# Editing a nanobody against a DUF86 domain-containing protein

The target, a DUF86 domain-containing protein: MLDRERILAKSGELERYLKELDEVFPANIEEYKKIEKKRSCERILQLIIECLIDIAKLFVKNLRLGIPSGENDLLKKLSEAKVLSASSAAALQSMRGFRNILIHDYADVDDALVFKYVMENSGDFDKIRREFLEFLKNGK

The starting nanobody, numbered sequentially rather than by an antibody scheme: EVQLVESGGGLVQAGGSLRLFCAASGFTIDDDDLAWLRQAPGKRREWVALIDNVGFKFYADSVKDRFTISRDNAKNTVSLQMNSLKPEDTAIYFCARIDDNNNMLWGQGTQVTVSS

Here is the predicted structure of the unmutated complex.
């Protein structure tokens, strides 16, 4: 009961971040290289990925899949329980690794890497969100 | 004692190859993300490559298709194969581990020098 409200609240946060990314993310790399665009996009992208991981954590707890040993075990448990499709679970696992590049400000991040990552993977953010909500609707 | 120790650095001519190794001790790398970073003289440190705990890999665009990161959990090591080296690749290369709480552990670094 309580976990359902938290999952829906986190999904709402995710929707806001997705909208913000869509509004800020430029169509070309030259506009992206402007420092304000780069930093805004990196931060919003980090928030999106963290929100997806938070929703994953709520599902593992809500479904009583055991205490995960870490984020990797978390995503394995979700895939085995079929909360996410295999492709979406793999995408989320990949996003978790990419997030580590974004969160450590002791090293510069390649502009082209981040720009291309958003271009190639942004469809997966909403796909994963939809799969989470579909499971919540049907997997009581 | 928990540490990472890099090896395999050295001097190489442009177009050449090197393989860096990083050995972990005092912990097992199985659940960690592993990375190589580099710092050229007078430059900020930059990400080179990351391999997550299940094998997904990310590369800086400047090294993509030339460098390959690999992990061997059984030997508790991560490696970086560097092909088609350029003078711009000259740097101190650091191994790093990112744990489940996003804390980094760093190695001491190994020098790679690419002469033209």
């Amino acid at each position: 009961m309580l976990d359902r409200e938290r999952i829906l609240a986190k999904s709402g946060e995710l929707e806001r971040y997705l909208k913000e990314l869509d509004e800020v993310f430029p169509a070309n790399i030259e506009e992206y290289k402007k420092i304000e665009k780069k930093r805004s996009c990196e931060r919003i992208l980090q928030l999106i990925i963290e929100c997806l991981i938070d929703i994953a954590k709520l599902f593992v707890k809500n479904l009583r899949l055991g205490i995960p040993s870490g984020e990797n075990d978390l995503l394995k448990k979700l895939s085995e329980a079929k909360v996410l499709s295999a492709s979406s679970a793999a995408a989320l696992q990949s996003m978790r690794g990419f997030r580590n590049i974004l969160i450590h400000d002791y090293a510069d991040v390649d502009d082209a890497l981040v720009f291309k990552y958003v271009m190639e993977n942004s469809g997966d953010f909403d796909k994963i969100r939809r799969e989470f909500l579909e499971f919540l609707k049907n997997g009581k | 004692e928990v540490q990472l120790v890099e090896s395999g650095g050295g001097l190489v001519q442009a177009g050449g190859s090197l393989r860096l190794f990083c050995a972990a001790s005092g912990f097992t790398i199985d659940d960690d993300d592993l990375a190589w970073l580099r710092q050229a003289p007078g430059k900020r440190r930059e990400w080179v490559a990351l391999i997550d705990n299940v094998g997904f890999k990310f590369y800086a665009d400047s090294v993509k298709d030339r460098f390959t990161i690999s992990r061997d959990n059984a030997k508790n090591t991560v490696s970086l194969q560097m092909n088609s080296l350029k003078p711009e690749d000259t740097a101190i290369y650091f191994c790093a581990r990112i744990d489940d709480n996003n804390n980094m552990l760093w190695g001491q670094g190994t020098q790679v020098t690419v002469s033209s």

Every structure and binding outcome here is computed, not measured.

1. Is N53W worth synthesizing for tighter binding, given that the binder's N53, in CDR2, hydrogen bonds to target N72, Q93 and R96? No, it is predicted to bind worse than the start. The mutant has no reliable placement on the target, perhaps because nothing else in this design makes up for the asparagine's polar contacts.

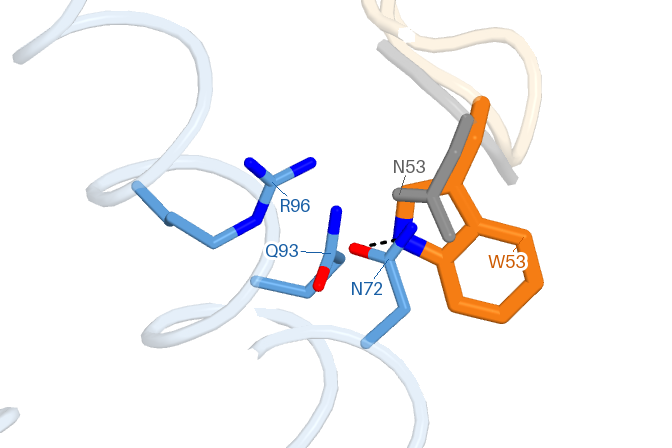
N53W near target N72, Q93 and R96, with the old side chain gray, the new one orange and target residues blue. Only one of the repeated predictions is pictured each time, with dashes for its possible hydrogen bonds; a bond that most other predictions lack is treated as absent in the text.

2. What does D52E do to affinity, at a CDR2 position that only grazes target Q93, S94, R96 and G97? Predicted affinity decreases. No convincing complex forms, and such faint contacts do not explain why.

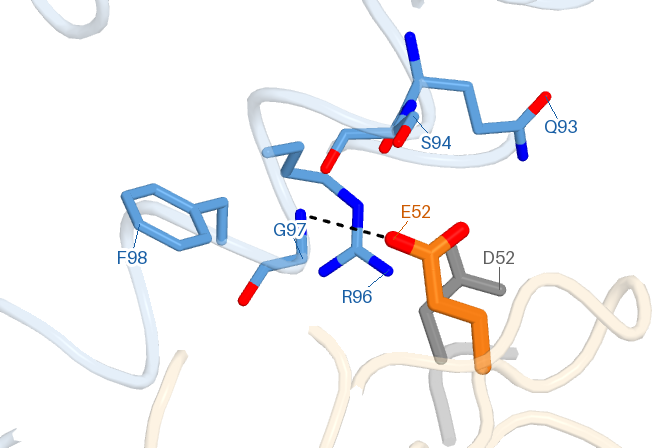
D52E beside target Q93, S94, R96 and G97.

3. Would F58L help or hurt, where the CDR2 phenylalanine rests on target S94, G97, F98 and I101? It is predicted to hurt. The binding mode becomes uncertain, suggesting that the starting interface relies on the ring to cover this largely nonpolar patch.

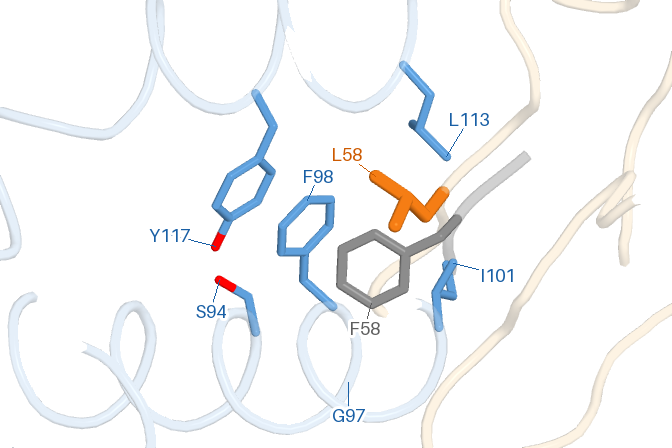
F58L with target S94, G97, F98 and I101.

4. How about F58R, putting a charge where that ring meets target F98 and I101? Probably not worth it; binding is predicted to fall, and the start remains the current lead. No clear docking emerges, and arginine plausibly suits these hydrophobic neighbours poorly.

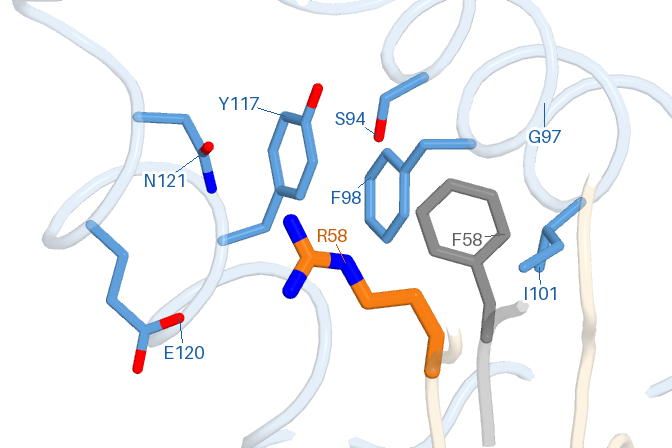
F58R near target F98, I101 and Y117.

5. The binder's D31 bonds through its backbone to target N72, L50 lies on target G97 and I101, N53 bonds to target N72, Q93 and R96, and M104 touches target H104. Does D31R/L50Y/N53W/M104E make a weaker binder? Not weaker; it is predicted to be stronger, and becomes the current lead. R31 adds a salt bridge to target D73, and Y50 adds a hydrogen bond to target N100. W53 bonds to target N72 and leans on Q93, while E104 bonds to target H104 and touches Y106. No single edit can take the credit, but N53W, unfavorable alone, is evidently acceptable in this company.

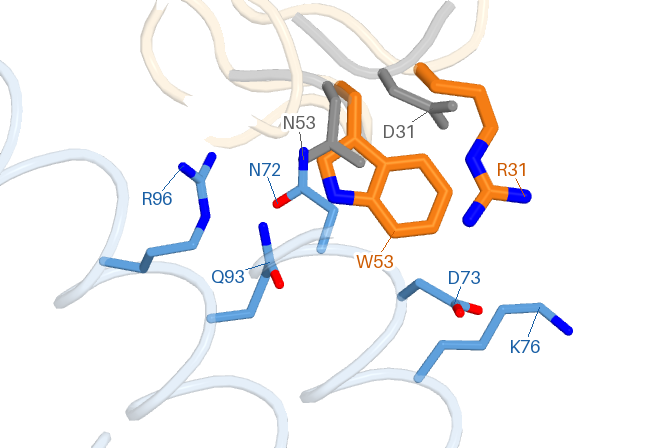
N53W and D31R among target N72, D73, K76, Q93 and R96.

6. Does N101Q, at a CDR3 residue that just brushes target S69 and G70, bind better or worse than the current lead? Better; predicted binding improves, and the edit stays. Q101 hydrogen bonds to the backbone of target S69, probably thanks to its extra reach. Elsewhere, binder D33 gains a bond to target N72, and binder W53 one to target Q93.

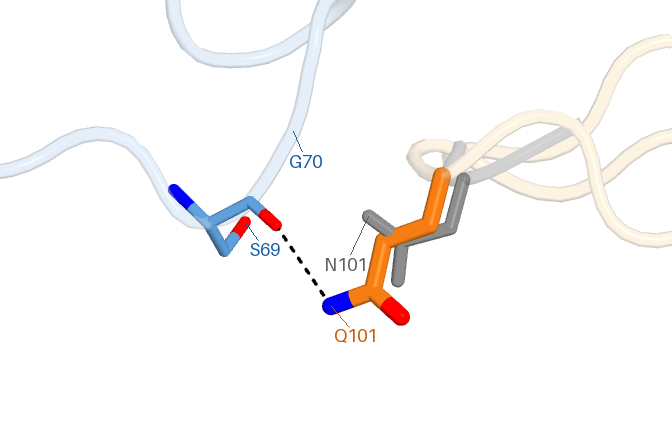
N101Q beside target S69 and G70.

7. Is Y50G worth making, when the CDR2 tyrosine covers target G97, N100 and I101 and hydrogen bonds to N100? No, it is expected to bind far worse. The mutant finds no dependable fit, presumably because glycine offers neither the packing nor the hydroxyl.

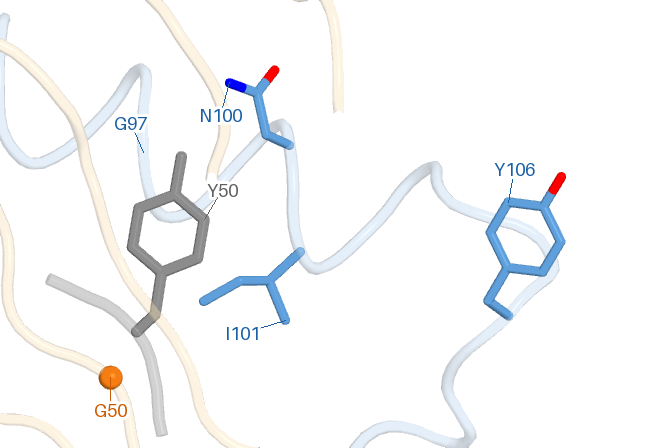
Y50G with target G97, N100 and I101.

8. The binder's R31 and D33 form salt bridges with target D73 and R96 respectively, its A96 makes no steady contact, and its D100 bonds along target S69 to D73. How does R31E/D33T/A96F/D100L affect affinity? Computed affinity drops sharply, with no trustworthy complex. Losing both salt bridges and the aspartate's hydrogen bonds is a likely cause, though the edits cannot be judged separately.

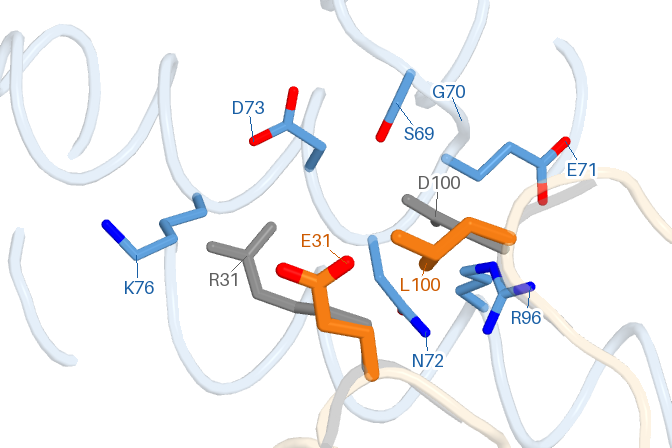
D100L and R31E, overlaid on the earlier pose, near target S69 to D73 and K76.

9. Would Y50T/I98F help or hurt, replacing the tyrosine on target G97, N100 and I101 and a CDR3 isoleucine that skims target N100 and Y106? It is predicted to hurt badly, leaving the placement unresolved. Threonine may be too short to stand in for tyrosine, and the bulkier F98 in the binder could also contribute.

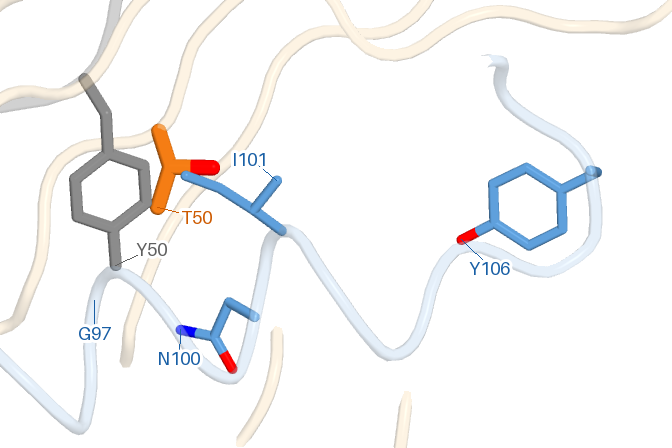
Y50T beside target G97, N100, I101 and Y106.

10. Is Y50V alone worth a try, at that same contact with target G97, N100 and I101? No; binding is predicted to fall steeply. No firm binding mode appears, which suggests that a small hydrophobic group is not enough here.

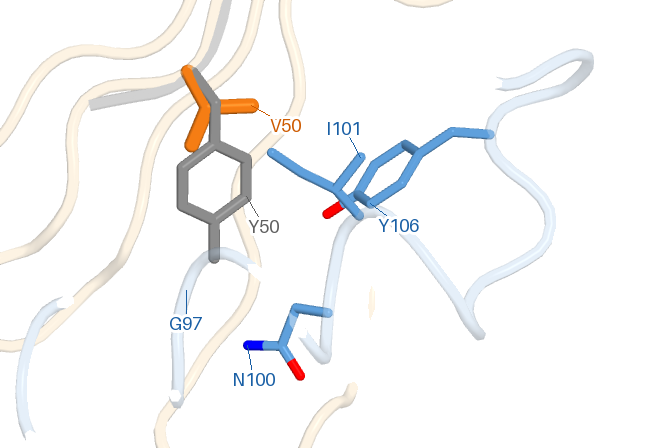
Y50V, overlaid on the earlier pose, with target G97, N100 and I101.

11. Does Y50R weaken the binder, trading the ring over target G97, N100 and I101 for a long, charged chain? Yes, it is modelled as much weaker, without a reliable docking. Length and hydrogen bond donors apparently cannot replace a neutral aromatic surface.

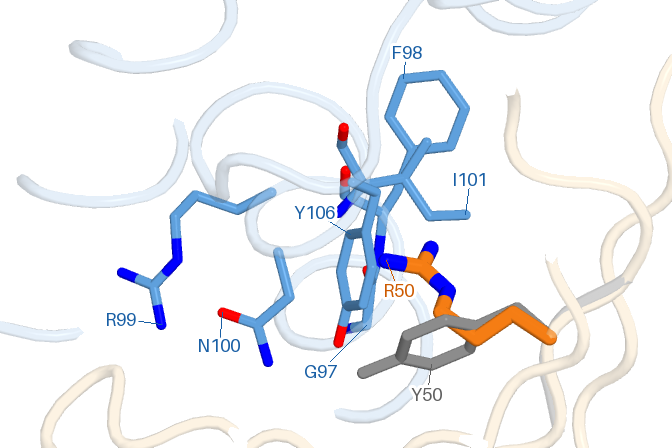
Y50R, overlaid on the earlier pose, near target G97, R99, N100 and I101.

12. Does F56Q bind better or worse, given that the CDR2 phenylalanine sits against target A90, Q93 and S94? Better, by prediction, and it becomes the current lead. Q56 still touches target S94 and hydrogen bonds to the backbone of target A90, so an amide may suit this fairly polar stretch of helix. Binder V54 loses its packing against target Q93.

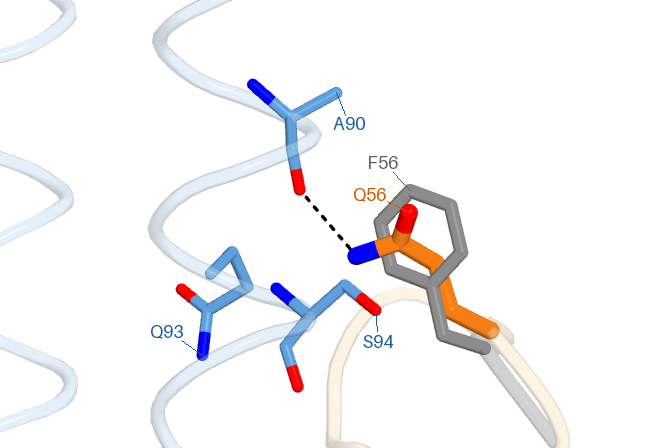
F56Q beside target A90, Q93 and S94.

13. Is D33R worth synthesizing, when the CDR1 aspartate bonds to target N72 and pairs with target R96? No, predicted binding is far worse. No credible complex results, probably because reversing the charge turns a salt bridge into repulsion.

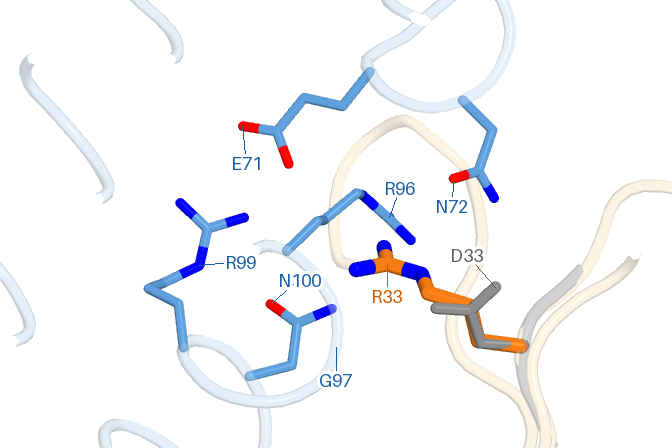
D33R, overlaid on the earlier pose, near target E71, N72 and R96.

14. What is the effect of I98A/Q101E, where binder I98 lightly touches target R96, N100 and H104, and binder Q101 bonds to the backbone of target S69? Predicted affinity decreases greatly, and the docking is uncertain. Glutamate cannot donate a hydrogen bond as glutamine does, and alanine may give CDR3 less support; either could be responsible.

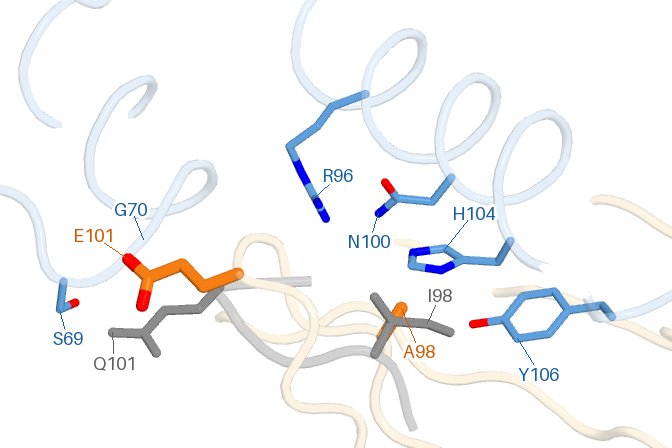
I98A and Q101E with target S69, G70, R96, N100 and H104.

15. The binder's R31 bonds to target N72, D33 to target N72 and R96, Y50 to target N100, and Q101 to target S69. Would R31L/D33S/Y50R/Q101I help or hurt? It is predicted to hurt severely, with no well-defined complex. Y50R was already very damaging alone, so this says little about the other edits.

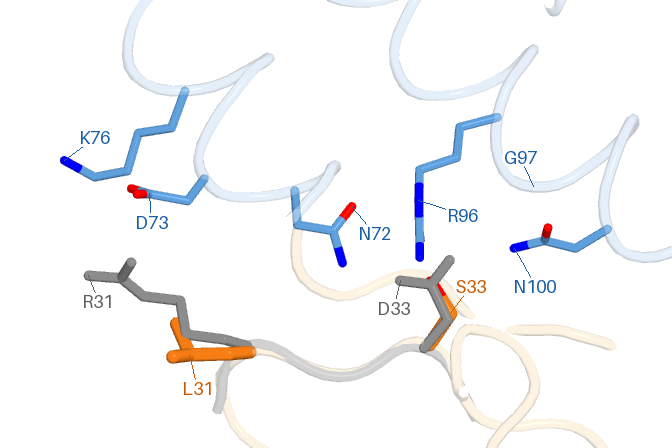
R31L and D33S, overlaid on the earlier pose, near target N72, D73, K76 and R96.

16. Is V54I/F58L worth it, with binder V54 hardly reaching target Q93 and binder F58 spread over target S94, G97, F98, I101 and Y117? Probably, yes. A gain in binding is predicted, and both edits carry forward. I54 restores packing against target Q93, while L58 holds on to target F98, I101 and Y117. Since F58L alone hurt the starting design, either I54 outweighs its cost or the remodelled interface now accommodates leucine.

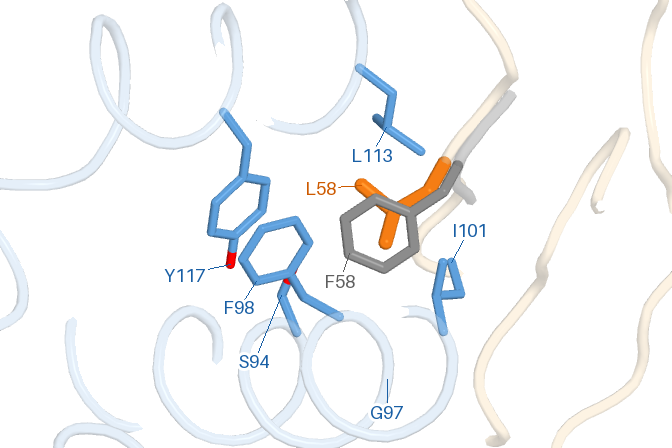
F58L among target S94, G97, F98, I101 and Y117.

17. Does L58R make a weaker binder, replacing the leucine against target F98, I101 and Y117? Yes, it is predicted to be weaker. R58 hydrogen bonds to target S94 and touches target F98, L113 and Y117, but loses I101. The new bond probably does not repay the cost of placing a charge among hydrophobic residues.

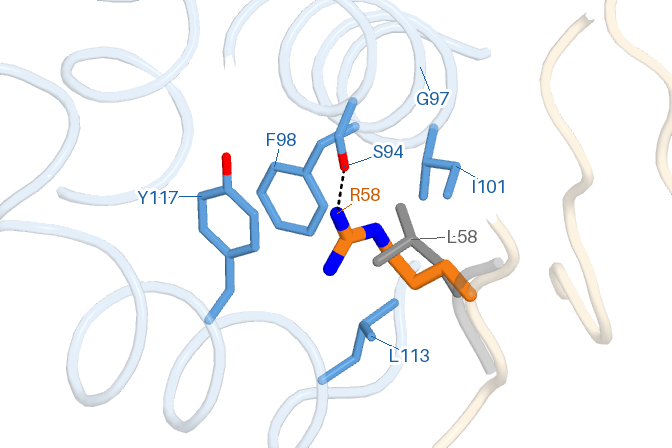
L58R with target S94, F98, I101, L113 and Y117.

18. Does Y50K, swapping out the tyrosine on target G97, N100 and I101, bind better or worse than the current lead? Much worse; predicted binding drops and no dependable placement remains. Like arginine, lysine seems unable to reproduce the ring's fit.

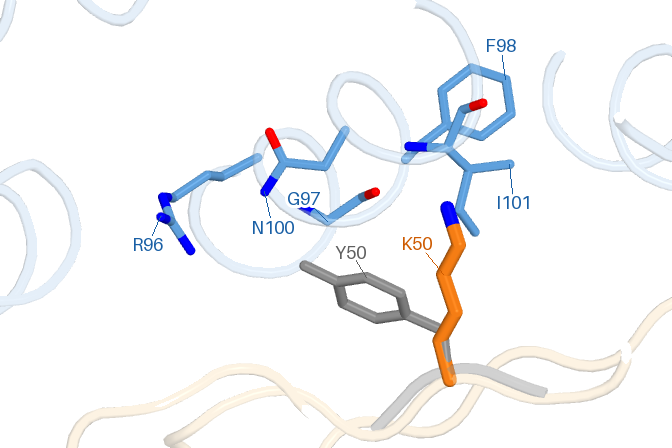
Y50K, overlaid on the earlier pose, near target R96, G97, N100 and I101.

The best design is mutant 16, which carries D31R/L50Y/N53W/V54I/F56Q/F58L/N101Q/M104E and is predicted to bind far better than the start.

Its sequence: EVQLVESGGGLVQAGGSLRLFCAASGFTIDRDDLAWLRQAPGKRREWVAYIDWIGQKLYADSVKDRFTISRDNAKNTVSLQMNSLKPEDTAIYFCARIDDQNNELWGQGTQVTVSS

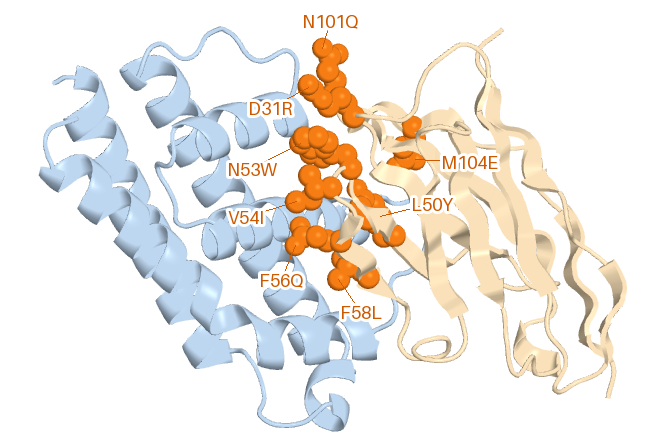
The whole final complex, target pale blue and binder pale orange, with side chains that differ from the start as orange spheres.

What, then, does this target want from a binder? The predictions most clearly favor tyrosine at binder position 50, lying on target G97 and I101 and bonding to N100, and aspartate at 33, facing target R96. They favor a hydrophobic residue at 58 against target F98, I101 and Y117, and glutamines at 56 and 101 that reach the target backbone. Binder R31, W53, I54 and E104 add a salt bridge, packing and hydrogen bonds, though they are favored only as parts of combined edits.

The modelled interface also rests on binder D100, which bonds along target S69 to D73, and on the unedited framework residues R44, R45, W47 and D61, around the target's A107 to D110 loop. The predictions argue against small or positively charged side chains at binder position 50, arginine at 33 or 58, and, at least in the starting design, glutamate at 52. They also favor retesting an edit in a new setting, since N53W and F58L each lose alone yet appear in the best design.